# Fitting a nanobody to an ArsR-type helix-turn-helix protein

How does a binder cover a greasy surface while satisfying the charged and polar groups beside it? That is the problem at this site on an HTH arsR-type domain-containing protein, where a loop of valine, leucine and proline lies near helices bearing glutamate, glutamine and arginine.

The target sequence: MTTATPAAGSRDLPHPVREDIRLEAVLHALSDPMRLQIVRELAAERTELTCSQFVLPVTKSTSTHHFRVLREAGVIRQCYRGTAKMNGLRRDDLDDLFPGLLDALLAAAARQAARLGG

The starting nanobody (VHH): QLQLQESGPGLVKPSETLSLTCTVSGGSIDNELYVWGWIRQPPGKGLEWIGHINYMGNSRYNPSLENRVTISVDTSKNQFSLKLSSVTAADTAVYYCARQRWLGTIASFLSGGYRGQGTLVTVSS

Backbone model:
């Protein structure tokens, strides 16, 4: 689904409506270590973060791609607050559509990070 | 064996800029697995995360300090730095540099095992 026309000084980016979010798209979006870390940080902070507030081991252009993949899958919502593009987790949508999935994935990701990184 | 060593002036006047350098030895800062950060402990208080940076220069700062803080990395010198502008007496603290894996969180940063010995910086007239 397309989004509404952006207002002056703010603009909406294309996001799937809740009804269009597909499980396989969510799983595919989360199958990358960068995107999984983005989601882990959003869940831990319980707030919106700018793209630059994620310190990932990739270039800025590569990280922008990762945010787009998450947005288009319906995992995150991006919006402008002034000139800053904010990223937030679509937890209510994901929890409604896929009860328990996000929490289980986050728990598994935390256990993996501890095992692999110490 | 990895070592982190803080260096810089121990006394800074109010309204000036606090500037510290962390020299990394026994390992390379140009390493995608890690982020490099600054934490501080004001007298009688707990640890406070200031911010961190990776080898490419991507950084994240504590929102309470972000207007005044800059962290920089110089991979050729195997160093990273802290600048904190417009200091007041509230910025008096022991400052530590630290290393963490990029998969960590801010909370795990404060409990991480690779931290320098710390350097006291006093803000005083």
């Amino acid at each position: 689904m397309t989004t509404a026309t952006p207002a002056a000084g703010s603009r909406d980016l294309p996001h799937p409506v809740r009804e269009d979010i597909r499980l396989e798209a969510v799983l595919h979006a989360l199958s990358d270590p960068m995107r999984l870390q983005i989601v882990r940080e959003l869940a831990a902070e319980r707030t919106e973060l700018t793209c630059s507030q994620f310190v990932l081991p990739v270039t800025k252009s590569t990280s922008t791609h990762h945010f787009r993949v998450l947005r288009e899958a319906g995992v995150i919502r991006q919006c402008y607050r002034g000139t800053a593009k904010m990223n937030g987790l679509r937890r209510d949508d994901l929890d409604d559509l896929f009860p328990g999935l996000l929490d289980a994935l986050l728990a598994a990701a935390a256990r993996q990070a501890a095992r692999l990184g110490g | 064996q990895l070592q982190l060593q803080e260096s810089g002036p121990g006394l800074v006047k109010p309204s000036e800029t606090l500037s510290l350098t962390c020299t990394v030895s026994g390992g390379s800062i140009d390493n995608e697995l890690y982020v490099w950060g600054w934490i501080r402990q004001p007298p009688g208080k707990g640890l406070e995360w200031i911010g961190h940076i990776n080898y490419m220069g991507n950084s994240r700062y504590n929102p309470s300090l972000e207007n005044r803080v800059t962290i920089s990395v110089d991979t050729s010198k195997n160093q990273f730095s802290l600048k904190l502008s417009s200091v007041t007496a509230a910025d008096t603290a022991v400052y530590y540099c630290a290393r963490q894996r990029w998969l960590g969180t801010i909370a795990s940063f404060l409990s991480g095992g690779y931290r320098g010995q710390g350097t006291l910086v006093t803000v005083s007239s």

All structures and binding changes here are computed predictions, with nothing measured in a lab. Residues are numbered sequentially along each chain, not by an antibody scheme. Each round is compared with the current lead, the best design so far, which at first is the starting nanobody.

## CDR2, the glutamates and the hydrophobic loop

Round 1 pairs R60Y with R101S, and with both in place, predicted binding falls sharply. The binder's Arg60, in CDR2, forms salt bridges with target Glu41 and Glu45 and leans against Gln53, while Arg101, in CDR3, rests on target Gly117. The variant cannot be placed reliably on the target. Losing positive charge beside the glutamates is a plausible cause, though this round cannot separate the substitutions.

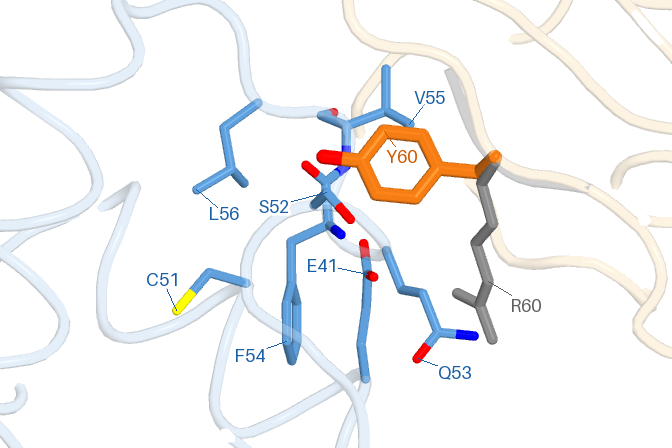
R60Y overlaid on the lead's pose near target Glu41, Gln53 and Val55, with the old side chain gray, the new one orange and target residues blue. These views use one predicted model apiece and draw its polar contacts as dashes; the discussion ignores those that don't recur across predictions.

If the binder is given N54F, as in round 2, it is predicted to bind the target worse. Its Asn54 sits against target Val55 and hydrogen-bonds to the backbone of target Leu56. Phenylalanine might seem suited to such a greasy loop, but its side chain cannot make that bond, which may be why no dependable arrangement emerges.

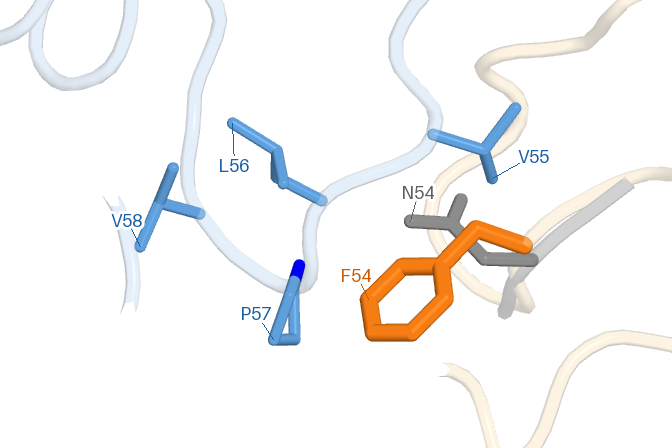
N54F overlaid on the lead's pose beside target Val55, Leu56, Pro57 and Val58.

The short version for N54I, in round 3: much worse predicted binding. Isoleucine is smaller than phenylalanine, yet the binder's position is again uncertain, so ring size alone seems an unlikely explanation. Both substitutions remove the amide that reaches target Leu56. Even a hydrophobic loop has a polar backbone, and burying it without a partner is usually costly.

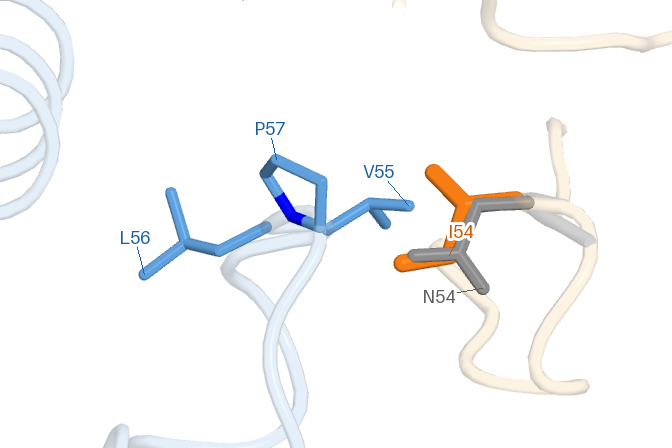
N54I overlaid on the lead's pose beside target Val55, Leu56 and Pro57.

## Where the target's helix meets its loop

With W102N in place in round 4, predicted binding drops steeply. The binder's Trp102, in CDR3, spans target Pro33, Met34 and Gln37 on the helix and Leu56 and Pro57 on the loop. Small, polar asparagine probably cannot replace the broad surface of the indole ring, and the variant finds no convincing fit.

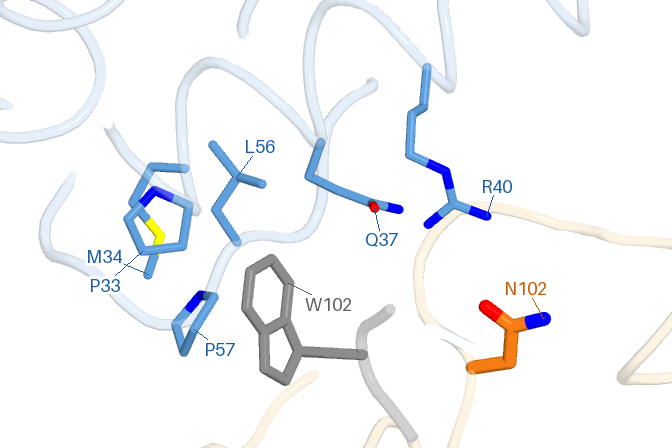
W102N overlaid on the lead's pose among target Pro33, Met34, Gln37, Leu56 and Pro57.

Given R60Q in round 5, the binder is expected to bind far worse. Glutamine is long and polar but neutral, so it cannot reproduce Arg60's salt bridges to target Glu41 and Glu45. The modelled complex becomes unreliable. Because this substitution comes alone, it suggests more directly that charge matters here, perhaps along with arginine's reach.

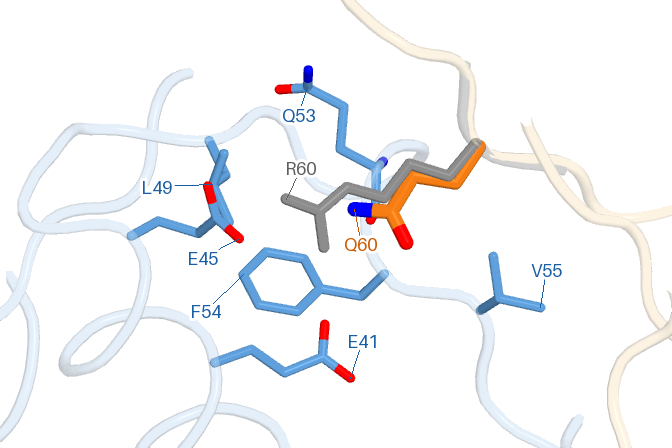
R60Q overlaid on the lead's pose near target Glu41, Glu45 and Gln53.

## Around the edges of the site

Round 6, I53L with M56W, comes down to this: predicted binding is much weaker. The binder's Ile53 only grazes target Val55, whereas its Met56 lies against target Pro57 and Val58. A rigid tryptophan may fit poorly where flexible methionine can adapt, but there is no trustworthy placement to inspect, and either substitution could be responsible.

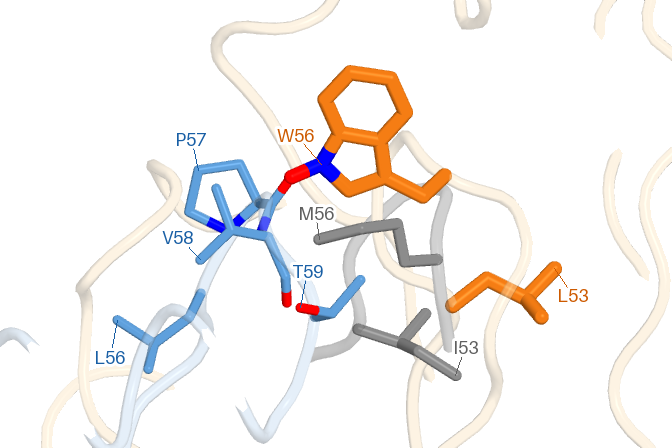
M56W and I53L, with target Leu56, Pro57, Val58 and Thr59.

With I106Y in place in round 7, expected binding falls a long way. The binder's Ile106 just brushes target Glu45, and the tyrosine variant has no well-defined position on the target. So faint a contact does not explain so large a loss. The larger ring might disturb the shape of CDR3.

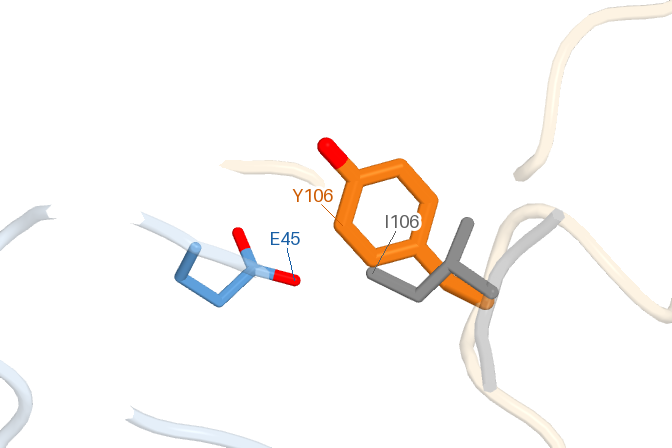
I106Y overlaid on the lead's pose next to target Glu45.

## Backbone hydrogen bonds and charged side chains

If the binder takes N54S and G104I together, in round 8, it is predicted to bind worse. Serine may be too short to copy Asn54's bond to target Leu56. The binder's Gly104 hydrogen-bonds through its backbone to target Gln37, and a branched side chain could hinder that approach. The new complex is too uncertain to tell these possibilities apart.

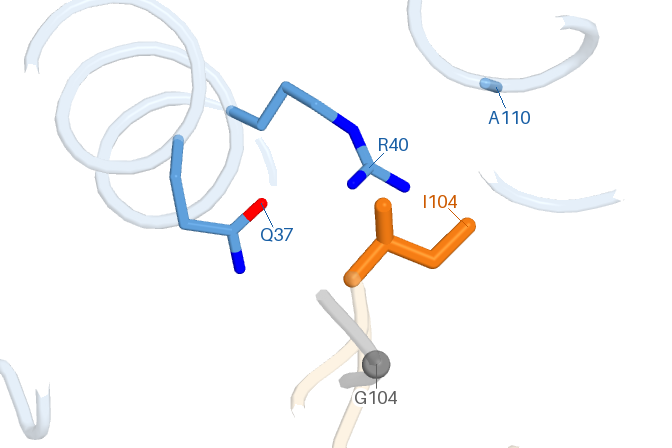
G104I overlaid on the lead's pose near target Gln37, Arg40 and Ala110.

The short version for E32Y plus R60Y, in round 9: far worse computed binding. The binder's Glu32, in CDR1, makes only glancing contact with target Pro57, while tyrosine at 60 again removes the charge facing the target's glutamates. No reliable fit results. This agrees with R60Q, although E32Y may contribute.

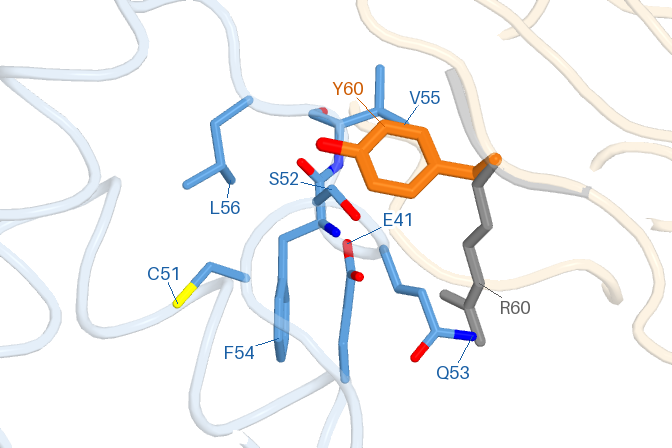
R60Y overlaid on the lead's pose near target Glu41, Ser52, Gln53 and Val55.

With R101H in place in round 10, predicted binding rises. Histidine rests on target Gly117 just as arginine does, and nearby the backbone of binder Leu103 gains a hydrogen bond to target Gln37. A compact, mostly neutral ring may let CDR3 settle more comfortably. This variant becomes the current lead, so His101 carries forward.

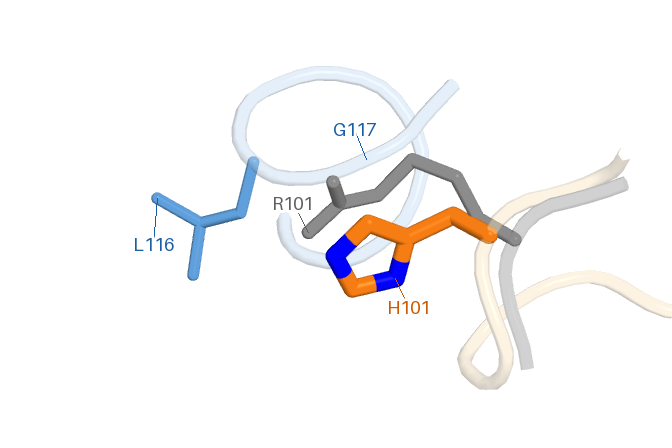
R101H beside target Leu116 and Gly117.

Given Y55N and R60G in round 11, the binder is expected to bind worse than this new lead. Its Tyr55 lies against target Pro57, but asparagine keeps no lasting contact. Glycine at 60 gives up the salt bridges and a hydrogen bond to the backbone of target Gln53, and merely skims Ser52, Gln53 and Val55.

Elsewhere, binder Asn58 now bonds to the backbone of target Val58, binder Pro63 meets target Gln53, and binder Glu66 bonds to target Ser52. These contacts may cushion the loss, but the lead stays as it is.

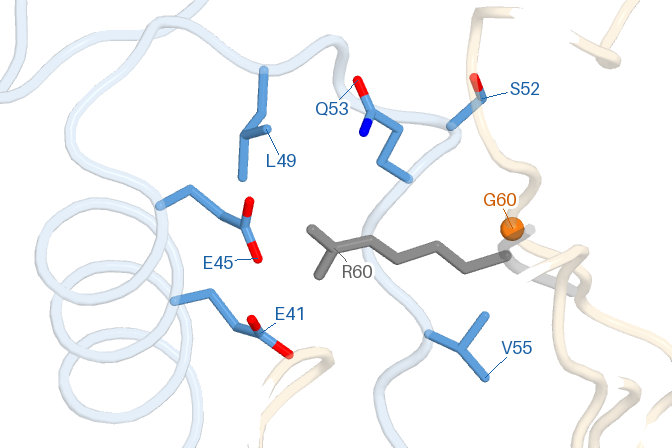
R60G with target Glu41, Glu45, Ser52, Gln53 and Val55.

Round 12, H101L with G104T, in brief: much poorer predicted binding. Leucine replaces the ring lying on target Gly117, and threonine adds a side chain where the binder's backbone bonds to target Gln37. The variant's placement is unresolved. Like isoleucine, threonine branches close to the backbone and may crowd position 104, but neither is tested alone.

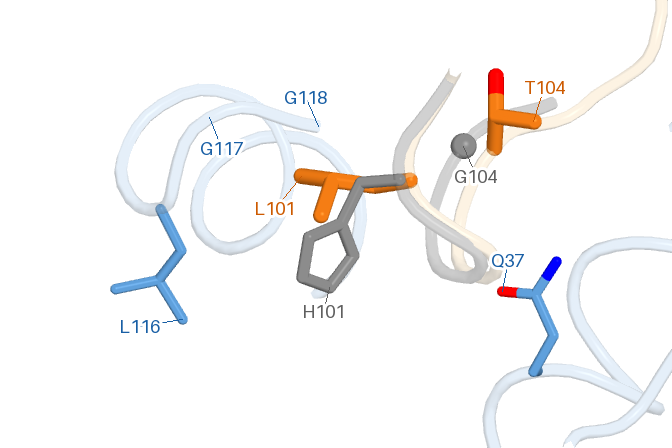
H101L and G104T, with target Gln37, Leu116, Gly117 and Gly118.

## Along the target loop from Val55 to Val58

With H52F in place in round 13, modelled binding falls sharply. The binder's His52 nestles against target Val55, an apparently reasonable neighbour for phenylalanine, yet the variant yields no credible complex. That contact alone does not explain the result. Histidine's smaller size or its polar nitrogens may matter.

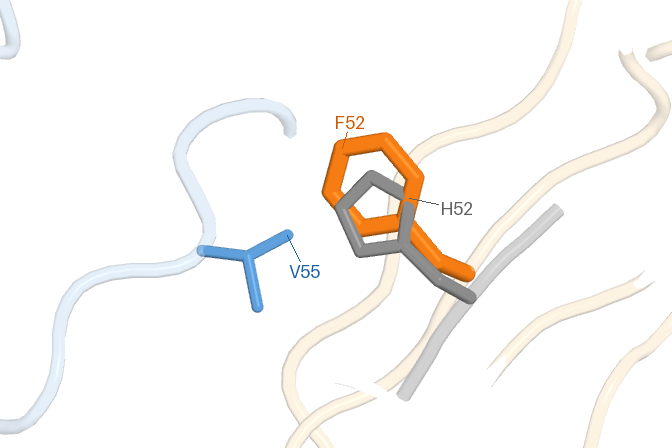
H52F next to target Val55.

If the current lead is given N54F, in round 14, it is predicted to bind far worse. As in round 2, the binder loses the side chain that touches target Val55 and bonds to the backbone of Leu56, and its position becomes doubtful. The preference for asparagine holds with either arginine or histidine at binder position 101.

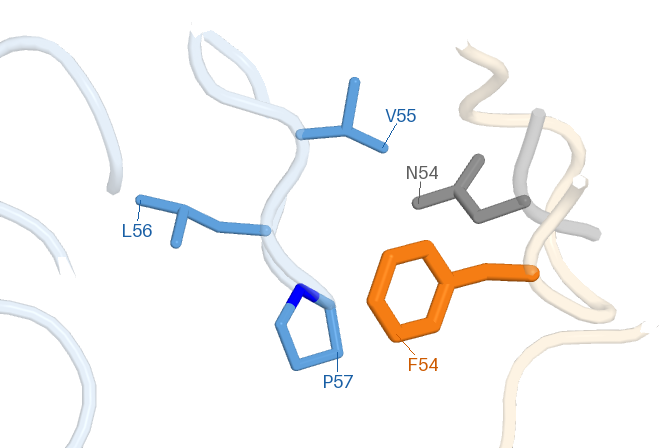
N54F beside target Val55, Leu56 and Pro57.

The short version for M56L with Q100R, in round 15: far better predicted binding. Methionine at binder position 56 touches target Pro57 and Val58, while leucine keeps only Val58. Neither glutamine nor arginine at 100 holds a steady contact with the target here. Binder Arg60 also loses its salt bridge to target Glu41, and binder Leu103 its backbone bond to target Gln37.

The contacts do not account for the gain, and neither substitution can claim it alone. Both carry forward in the new lead.

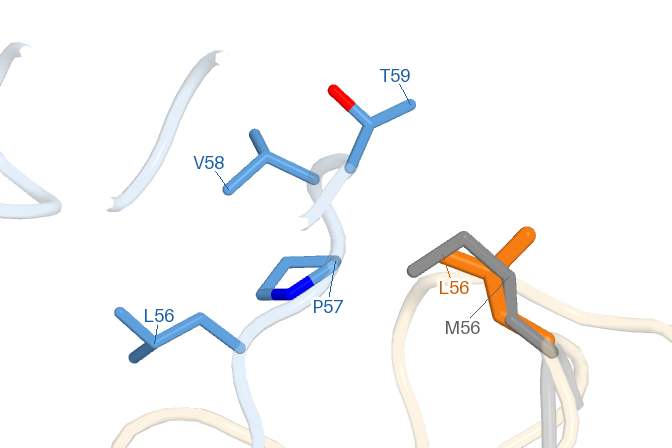
M56L beside target Leu56, Pro57, Val58 and Thr59.

## CDR3 and the target's helices

With I106L in place in round 16, predicted binding rises. Leucine, like isoleucine, only brushes target Glu45, so the contacts offer no explanation. Set beside I106Y, the result suggests that this position is sensitive to shape, and that moving the branch away from the backbone suits CDR3. Leu106 joins the current lead.

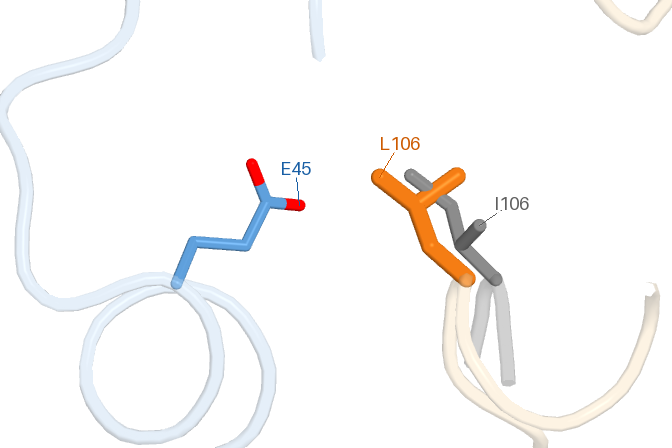
I106L next to target Glu45.

Given H101L and L103N in round 17, the binder is expected to bind much worse. In the current lead, His101 hydrogen-bonds to the backbone of target Leu116 and lies over Gly117 and Gly118. Leucine sustains none of this. Asparagine at binder position 103 keeps the backbone bond to target Arg40 but loses Leu103's hydrophobic contact with target Ala113 and Leu116.

Binder Trp102 also loses a backbone bond to target Gln37, while binder Arg60 regains its bridge to target Glu41. Together, the substitutions appear to loosen the hold on the target's C-terminal end, and neither is kept.

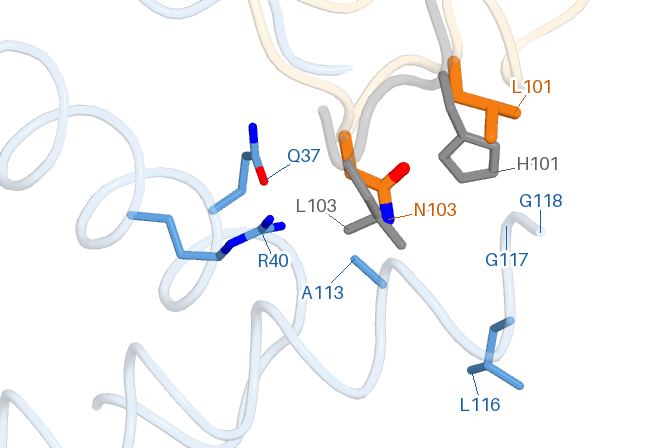
L103N and H101L, with target Arg40, Ala113, Leu116, Gly117 and Gly118.

Round 18, R100K with L103A, in short: predicted binding is far weaker. In the current lead, Arg100 lightly touches target Glu41 and Val55, whereas lysine makes no persistent contact. Alanine at 103 retains the backbone bond to target Arg40 but no longer covers Ala113 and Leu116. Again the binder's Trp102 loses its bond to target Gln37 and its Arg60 recovers target Glu41.

The shared pattern with round 17 points toward Leu103's side chain, though both rounds include another substitution. The lead is unchanged.

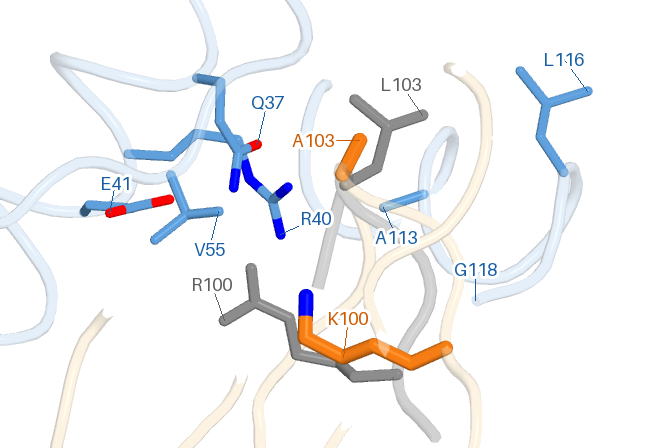
L103A and R100K, with target Arg40, Glu41, Val55, Ala113 and Leu116.

## The whole interface

The best design in the series is the round 16 variant, carrying M56L, Q100R, R101H and I106L. It is predicted to bind far better than the start, and its interface is modelled with confidence.

Its sequence: QLQLQESGPGLVKPSETLSLTCTVSGGSIDNELYVWGWIRQPPGKGLEWIGHINYLGNSRYNPSLENRVTISVDTSKNQFSLKLSSVTAADTAVYYCARRHWLGTLASFLSGGYRGQGTLVTVSS

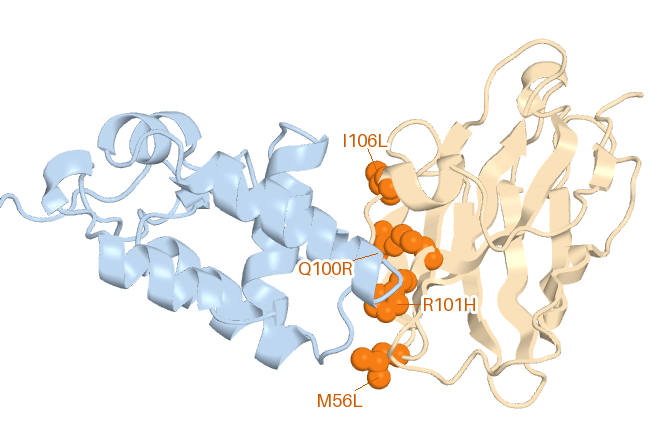
The final complex, with the target pale blue, the binder pale orange and side chains that differ from the start as orange spheres.

In the binder's CDR2, the predictions favor compact polar residues against the hydrophobic loop: His52 on target Val55, and Asn54 bonding to the backbone of target Leu56. Binder Tyr55 and Leu56 cover target Pro57 and Val58, respectively. Arg60 supplies a long, positive side chain for target Glu45, while its bridge to Glu41 appears dispensable.

In CDR3, they favor the broad ring of Trp102 between the target's helix and loop, a hydrogen-bonding His101 at the target's C-terminal end, and a hydrophobic Leu103 against target Ala113 and Leu116. The binder's backbone at 102 to 104 engages target Gln37 and Arg40, and glycine remains the safest choice at 104. Leucine is preferred at 106, and binder Leu56 and Arg100 are supported only as a pair.

The predictions argue against hydrophobic replacements at binder positions 52 and 54, removing the charge at 60, a small polar residue at 102 and tyrosine at 106. With less certainty, because the substitutions come in pairs, they also discourage tryptophan at 56, leucine at 101, small or polar residues at 103 and branched ones at 104.